# A minibinder against a C-type lectin domain-containing protein from Monopterus albus

Target sequence: MILTNKRCLIHKDSQIVVAPTTVLPKAFNIFGNDSYKLVAQKMRWDEARRQCKADDADLASILNPITQAYITLQMSKHNEPVWIGLNSNVWVDNWLLSYTKWGRDEPKNNYGCVYIDVDRTWKTAPCTNNYYSLCKRSPGETVPLLVLQTS

Starting binder, 94 residues: QNKYSSYTEEDLRIVFLAEIPELADELYEGDSETLEYQVEAIAEKKGLDVDKAVAEAKKEAKKAKTLKSAKKLLIKLFKKYFGNKDEEQLKLYQ

Backbone model:
């Protein structure tokens, strides 16, 4: 039995080729060590995070300008604001907050949830706003796919 | 160093291409940090002299006195690293 469940065909250089099953997460695209999925459904920040978790991912952290550039390229296909994994100055995946792309007069003190606006800058907003969201899956954040295939 | 080993040349090409308008705006405002980061990644991936490539990019960035000249410089730099790929998109920027 093949133990490689939920593997994405985006890993073309892998020694493991998953031809027959439906375990490929549609719309997760490899970029660097991670893969990303833009969820084109407007939802609240908490709901967006739960949906990412259901895909063995979390709301995306953005740690450098190359990742920021890739994300804004994906956003340009929809031209909608996108929730990311920054809440109250903490990445939900516990990476250090170092790189930032704050918009003018951001962050604001009265909101903790963060989205990327159509101007490609980061802004705070009420967590109850409904935006698209970006999920990120990293090797260090996933359990073996065979264990998580029910999610 | 293999700081950028996880990116492919295609990944770096695609994001550089898409970022040309934003990079041009940043260069016009006197900020070349994002360009320098991308050039560093490209140079390392291509096995070039990284410090020299970044220094050249920074020096060329200072010549951008208008948005048009910044964009033209970025298109020239793109062609230096990636050749004639994406010519149709580059024409749309011009």
């Amino acid at each position: 039995m093949i133990l490689t469940n939920k593997r994405c065909l985006i890993h073309k250089d892998s020694q493991i080729v998953v031809a027959p099953t439906t375990v490929l997460p549609k719309a997760f695209n490899i970029f660097g060590n991670d893969s990303y999925k833009l969820v084109a459904q407007k939802m609240r920040w908490d709901e967006a995070r739960r949906q990412c978790k259901a895909d063995d991912a979390d709301l995306a952290s953005i740690l450098n300008p190359i990742t920021q550039a890739y994300i804004t390229l994906q956003m340009s296909k929809h031209n909608e604001p996108v929730w990311i994994g920054l809440n109250s100055n903490v990445w939900v995946d516990n990476w250090l907050l170092s790189y930032t792309k704050w918009g003018r007069d951001e962050p604001k003190n009265n909101y903790g949830c963060v989205y990327i606006d159509v101007d490609r800058t980061w802004k705070t907003a009420p967590c109850t706003n409904n935006y698209y969201s970006l999920c990120k899956r990293s090797p260090g954040e996933t359990v073996p796919l065979l264990v998580l295939q029910t999610s | 160093q293999n700081k950028y080993s996880s990116y492919t040349e295609e990944d770096l090409r695609i994001v550089f291409l898409a970022e040309i308008p934003e990079l041009a705006d940043e260069l016009y405002e006197g900020d070349s940090e994002t360009l320098e980061y991308q050039v560093e990644a490209i140079a390392e991936k291509k096995g070039l002299d990284v410090d020299k490539a970044v220094a050249e990019a920074k020096k060329e960035a200072k010549k951008a006195k208008t948005l048009k000249s910044a964009k033209k410089l970025l298109i020239k730099l793109f062609k230096k690293y990636f050749g004639n790929k994406d010519e149709e998109q580059l024409k749309l920027y011009q």

The site is a largely hydrophobic helical face of the target (Pro65, Ile66, Ala69, Tyr70, Leu73), together with Asn64 and the Phe31–Asn33 segment. The binder covers it with its N-terminal loop and first two helices. Glutamates on binder helix 1 form salt bridges, Glu19 with target Arg120, and Glu22 and Glu26 with target Lys101.

All structures and effects on binding are computed, not measured. Each design is built from and compared with the baseline, the best binder up to that point.

## p.Leu12Met

The helix 1 change p.Leu12Met is predicted to weaken binding greatly. Binder Leu12 rests against target Ile66, whereas methionine finds no lasting contact. Both are hydrophobic, so leucine's compact, branched shape probably matters. Leu12 stays.

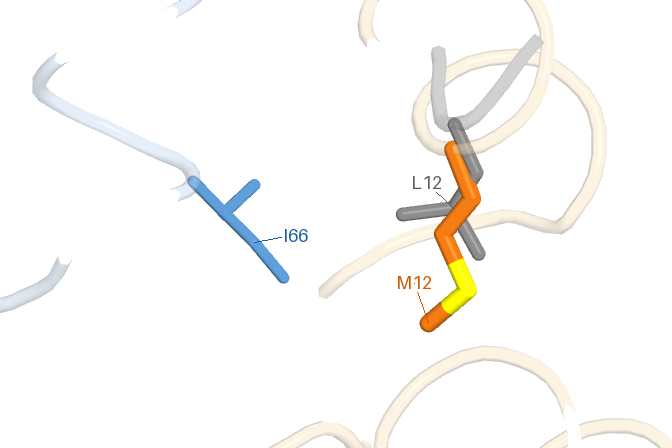
Close-up of p.Leu12Met, with the old side chain in gray, the new one in orange and target Ile66 in blue. Only one of the repeated predictions is pictured each time, with dashes for its possible hydrogen bonds; the text goes by what most predictions agree on, which may be fewer bonds.

## p.Gln38Val

With p.Gln38Val in helix 2, predicted affinity is about the same, and the baseline stands. Binder Gln38 only grazes target Ile66 and Ala69, and the shorter valine makes no persistent contact, so little seems to be lost or gained.

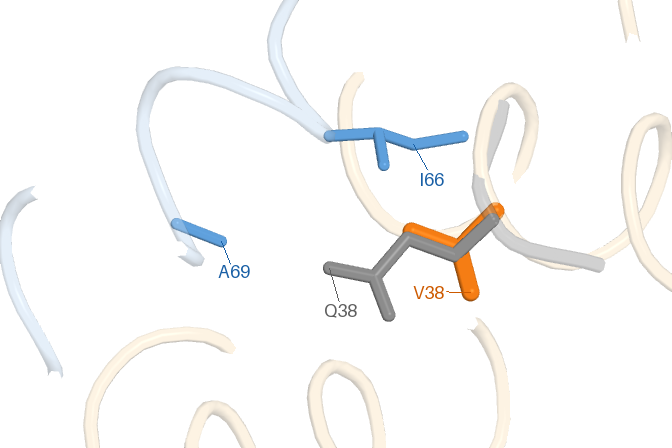
p.Gln38Val beside target Ile66 and Ala69.

## p.Asp11Tyr and p.Tyr37Phe

The design combining p.Asp11Tyr in helix 1 and p.Tyr37Phe in helix 2 is predicted to bind far worse and is dropped. In the baseline, binder Asp11 lies against target Phe31, and binder Tyr37 covers target Asn64, Pro65 and Ile66. The variant cannot be placed reliably, so contacts cannot tell whether the added ring, the missing hydroxyl or both are responsible.

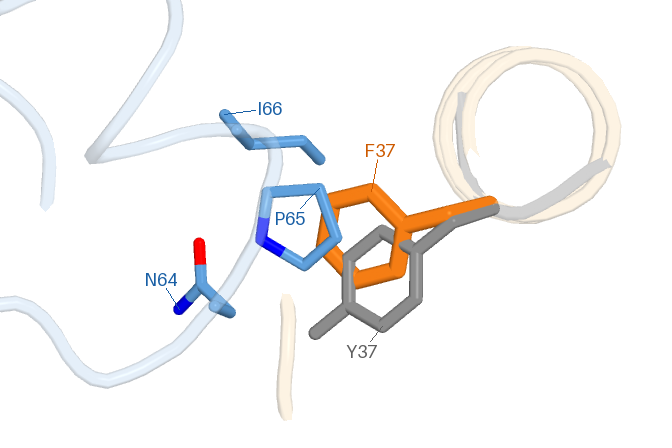
p.Tyr37Phe laid onto the earlier pose, with target Asn64, Pro65 and Ile66.

## p.Tyr7Thr

Predicted affinity decreases with p.Tyr7Thr in the N-terminal loop. Binder Tyr7 sits against target Phe31, Gly32 and Ile66 and hydrogen-bonds to Asn64. Threonine merely brushes Ile66, and the binder docks differently, probably because a small side chain cannot span both segments of the site. Tyr7 is kept.

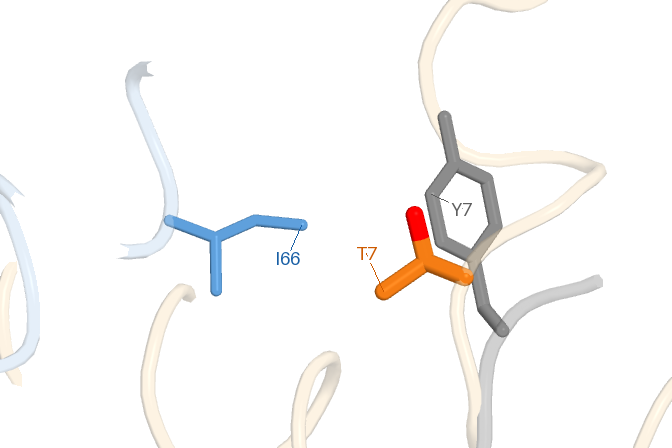
p.Tyr7Thr near target Ile66, with the old binder laid onto the new pose.

## p.Asp11Arg and p.Glu19Leu

Together, p.Asp11Arg and p.Glu19Leu in helix 1 are predicted to weaken binding sharply, and neither is kept. Beforehand, binder Asp11 meets target Phe31, while binder Glu19 touches target Ala69 and pairs with Arg120. No dependable binding mode emerges for the variant. Leucine cannot form the salt bridge and arginine reverses a charge, but their effects cannot be separated.

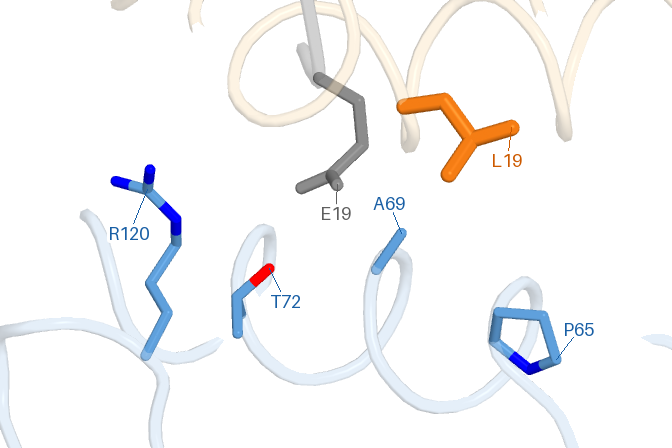
p.Glu19Leu with target Pro65, Ala69, Thr72 and Arg120.

## p.Ser6Gln and p.Gln38Tyr

The design with p.Ser6Gln in the loop and p.Gln38Tyr in helix 2 is predicted to bind better. Binder Gln6 keeps serine's contacts with target Gly32 and Asn33 and adds a hydrogen bond to the Asn33 backbone. Where glutamine hardly reached the target, binder Tyr38 leans on target Ile66 and hydrogen-bonds to the Pro65 backbone. The longer reach of either side chain could explain the gain. Both changes enter the baseline.

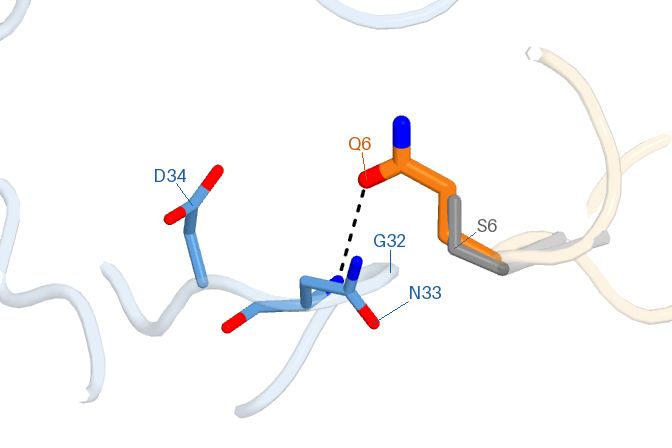
p.Ser6Gln by target Gly32, Asn33 and Asp34, with the old binder laid onto the new pose.

## p.Tyr37Ile

The helix 2 change p.Tyr37Ile leaves predicted affinity essentially unchanged and is not adopted. Isoleucine keeps contact with target Pro65 and Ile66 but gives up Asn64. Elsewhere, binder Tyr7 gains a hydrogen bond to target Thr67, while binder Tyr38 loses its bond to the target backbone. An aromatic ring seems dispensable at position 37.

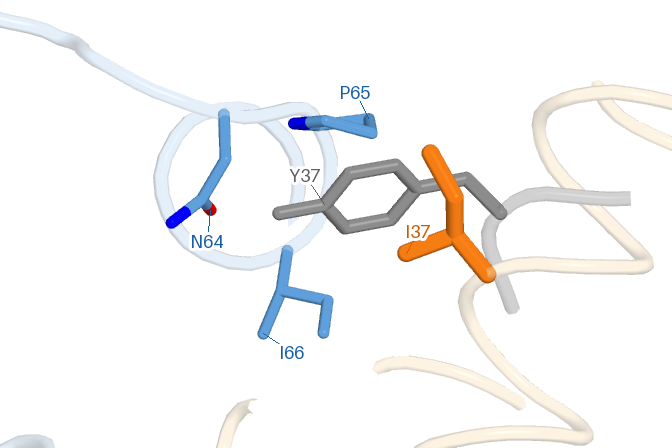
p.Tyr37Ile with target Asn64, Pro65 and Ile66.

## p.Leu12Phe

With p.Leu12Phe, predicted affinity decreases steeply, so the baseline keeps leucine. Phenylalanine still contacts target Ile66. Binder Tyr7 gains the hydrogen bond to target Thr67 and binder Tyr38 loses the one to target Pro65, but the same exchange accompanies the neutral p.Tyr37Ile. The contacts therefore do not explain the drop. Taken with methionine, the result suggests a strict shape requirement.

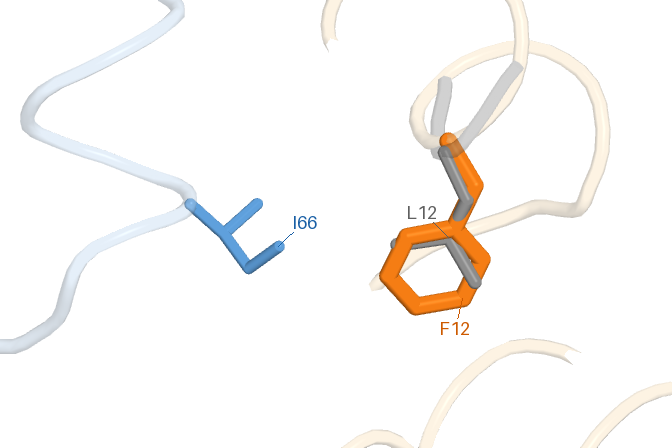
p.Leu12Phe next to target Ile66.

## p.Asp11Gln

The p.Asp11Gln design is predicted to bind about as well as the baseline, which retains Asp11. Glutamine preserves the contact with target Phe31 and adds a hydrogen bond to the Gly32 backbone. The negative charge appears unnecessary here, and the new bond may do little more than replace bonds to water.

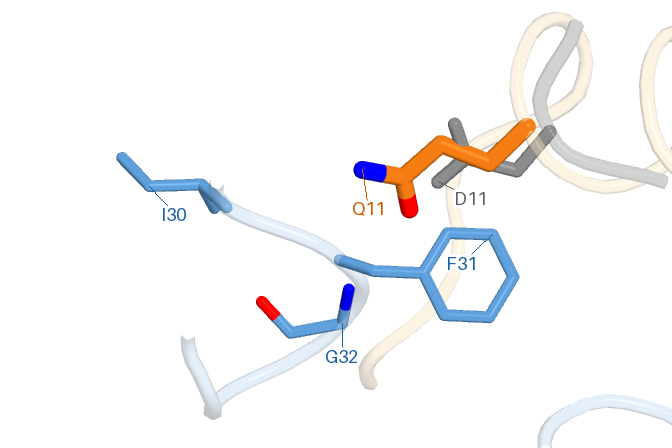
p.Asp11Gln with target Ile30, Phe31 and Gly32.

## p.Tyr7Arg and p.Ile14Lys

Pairing p.Tyr7Arg in the loop with p.Ile14Lys in helix 1 is predicted to weaken binding greatly, and both are discarded. Arginine still reaches target Phe31 and Ile66 but loses Gly32 and the hydrogen bond to Asn64. Binder Lys14, like isoleucine, only skims target Leu73. The binder shifts, and its Gln6 and Tyr38 lose their hydrogen bonds to the target backbone. The contacts point toward position 7, though neither change is tested alone.

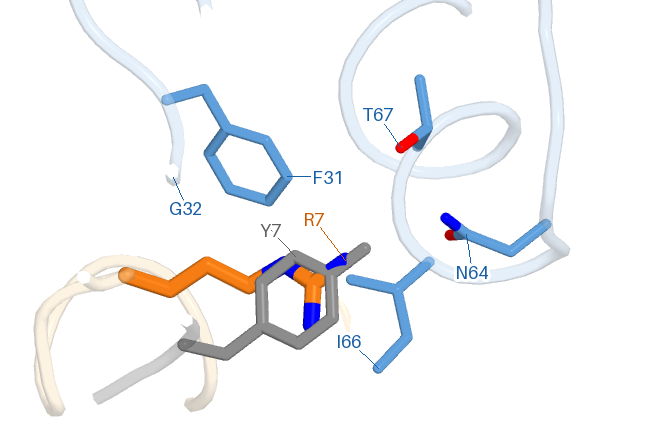
p.Tyr7Arg among target Phe31, Gly32, Asn64, Ile66 and Thr67.

## p.Tyr38Phe

Predicted affinity increases with p.Tyr38Phe, which joins the baseline. Removing the hydroxyl removes the hydrogen bond to the backbone of target Pro65, but the ring now lies against Pro65 as well as Ile66. This nonpolar patch probably suits a plain ring better than a hydroxyl that must shed water to make its bond.

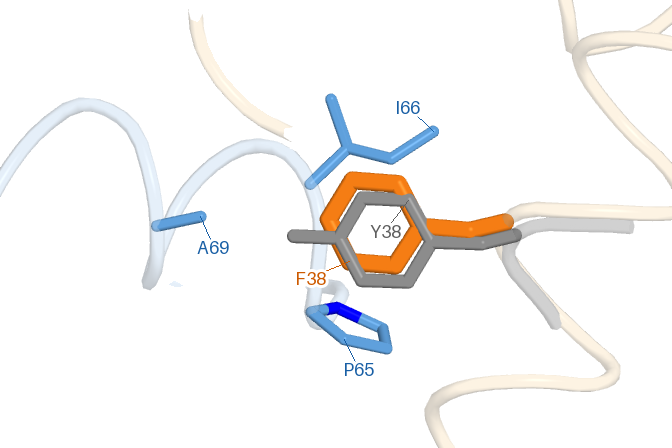
p.Tyr38Phe with target Pro65, Ile66 and Ala69.

## p.Val15Ala

The helix 1 change p.Val15Ala makes little difference to predicted affinity, and Val15 remains. Valine touches target Phe31, Ala69 and Tyr70, while alanine reaches only Phe31. Binder Tyr7 gains a hydrogen bond to target Thr67 and binder Asp11 gains one to the backbone of target Gly32, while binder Gln6 loses its bond to target Asn33. These adjustments may offset the lost packing.

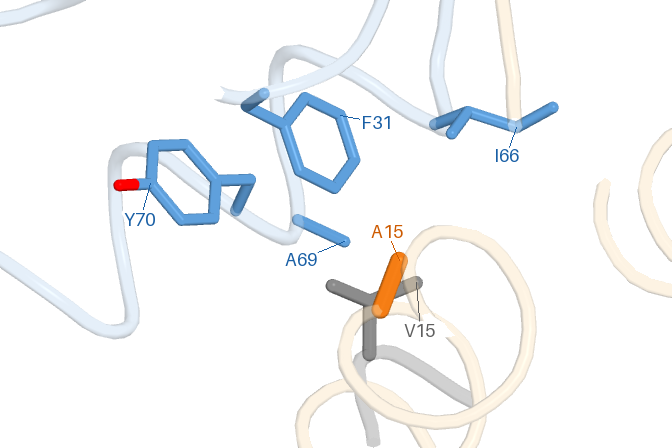
p.Val15Ala with target Phe31, Ile66, Ala69 and Tyr70.

## p.Val15Phe

The p.Val15Phe design is predicted to bind much worse and is set aside. The ring keeps target Phe31 and Tyr70 and trades Ala69 for Leu73. Meanwhile, binder Tyr7 loses contact with target Gly32, and binder Phe38 with target Pro65. Since alanine is tolerated, the likely problem is excess bulk that pushes neighbouring contacts apart.

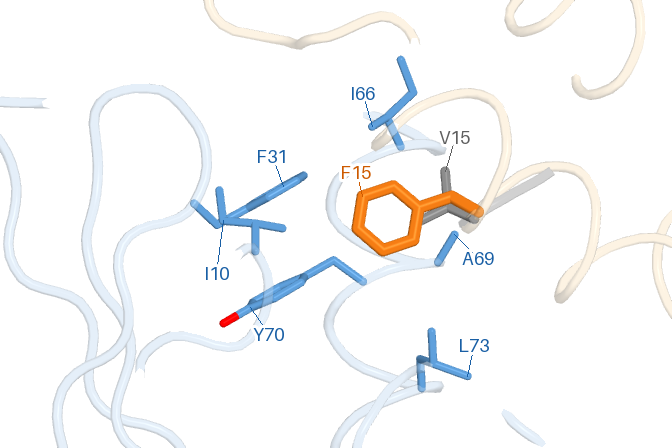
p.Val15Phe among target Phe31, Ile66, Ala69, Tyr70 and Leu73, with the old binder laid onto the new pose.

## p.Tyr7Ser and p.Phe38Lys

With p.Tyr7Ser and p.Phe38Lys together, predicted affinity decreases sharply, and the baseline stands. Both original rings lie against target Ile66. Binder Ser7 scarcely reaches it, binder Lys38 makes no stable contact, and the binder adopts another orientation. Lost aromatic packing is a plausible cause, but the share of each change is unknown.

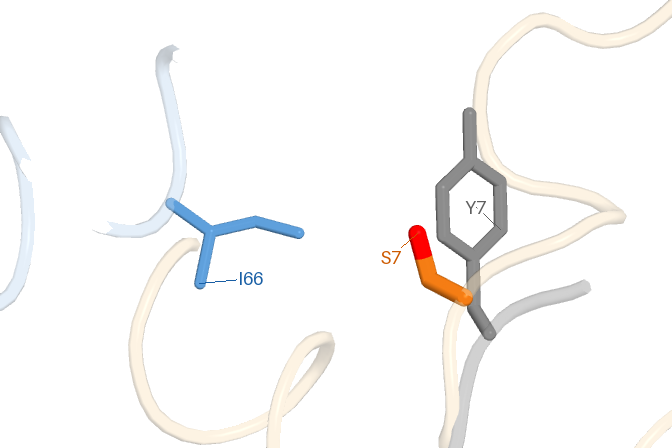
p.Tyr7Ser near target Ile66, with the old binder laid onto the new pose.

## p.Gln1Asp and p.Gln6Tyr

The loop changes p.Gln1Asp and p.Gln6Tyr leave predicted affinity roughly level and are not carried forward. Binder position 1 has no sustained contact with the target in either form. Binder Tyr6 still meets target Gly32 and Asn33 but lacks glutamine's hydrogen bond to the backbone, and binder Phe38 loses contact with target Pro65. That hydrogen bond does not appear essential.

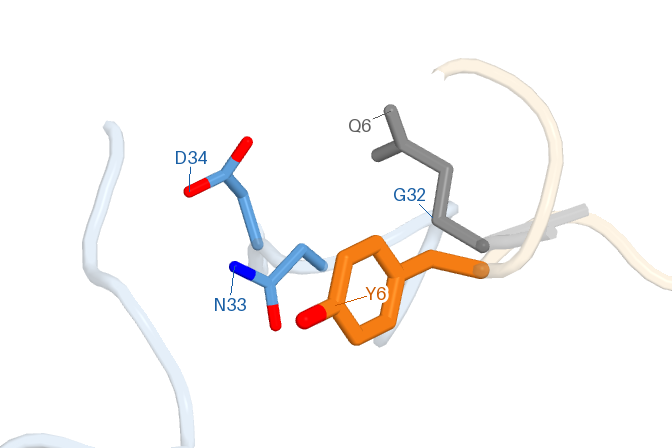
p.Gln6Tyr with target Gly32, Asn33 and Asp34.

## Final design: p.Ser6Gln and p.Gln38Phe

The best design carries p.Ser6Gln and p.Gln38Phe, the latter reached by way of tyrosine. It is predicted to bind far better than the starting binder, and its interface is modelled with confidence.

Final sequence: QNKYSQYTEEDLRIVFLAEIPELADELYEGDSETLEYFVEAIAEKKGLDVDKAVAEAKKEAKKAKTLKSAKKLLIKLFKKYFGNKDEEQLKLYQ

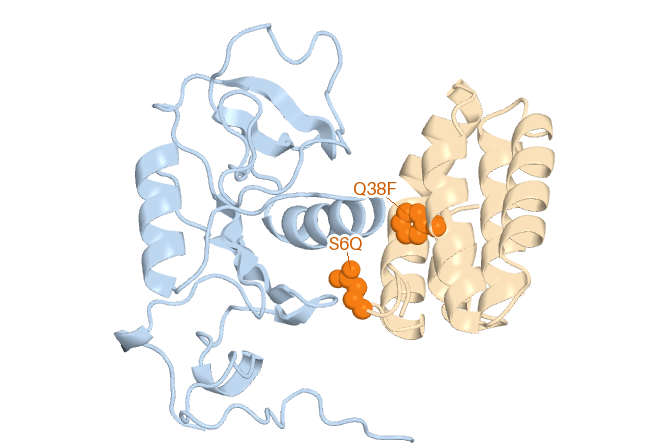
The whole final complex, with the target in pale blue, the binder in pale orange and the side chains of p.Ser6Gln and p.Gln38Phe as orange spheres.

## What this target wants

The predictions favor a closely fitted hydrophobic cluster around target Ile66, formed by binder Tyr4, Tyr7, Leu12, Tyr37 and Phe38. Position 7 favors tyrosine, which links the target's Phe31 segment to its helix and hydrogen-bonds to its Asn64. Position 12 favors leucine over methionine or phenylalanine. At position 38, phenylalanine against target Pro65 and Ile66 does best of the residues tried, while position 15 favors something small, valine or alanine.

Other binder positions are more permissive: 37 accepts tyrosine or isoleucine, 11 aspartate or glutamine, and 6 glutamine or tyrosine. Binder Glu19, Glu22 and Glu26 complement target Arg120 and Lys101 in the final model, although no design isolates their contribution.

The predictions argue against small or positively charged replacements for binder Tyr7, reshaping Leu12, and bulk at position 15. They also disfavor p.Asp11Tyr with p.Tyr37Phe, and p.Asp11Arg with p.Glu19Leu, as pairs. On this surface, they favor well-fitted nonpolar packing over simply adding hydrogen bonds.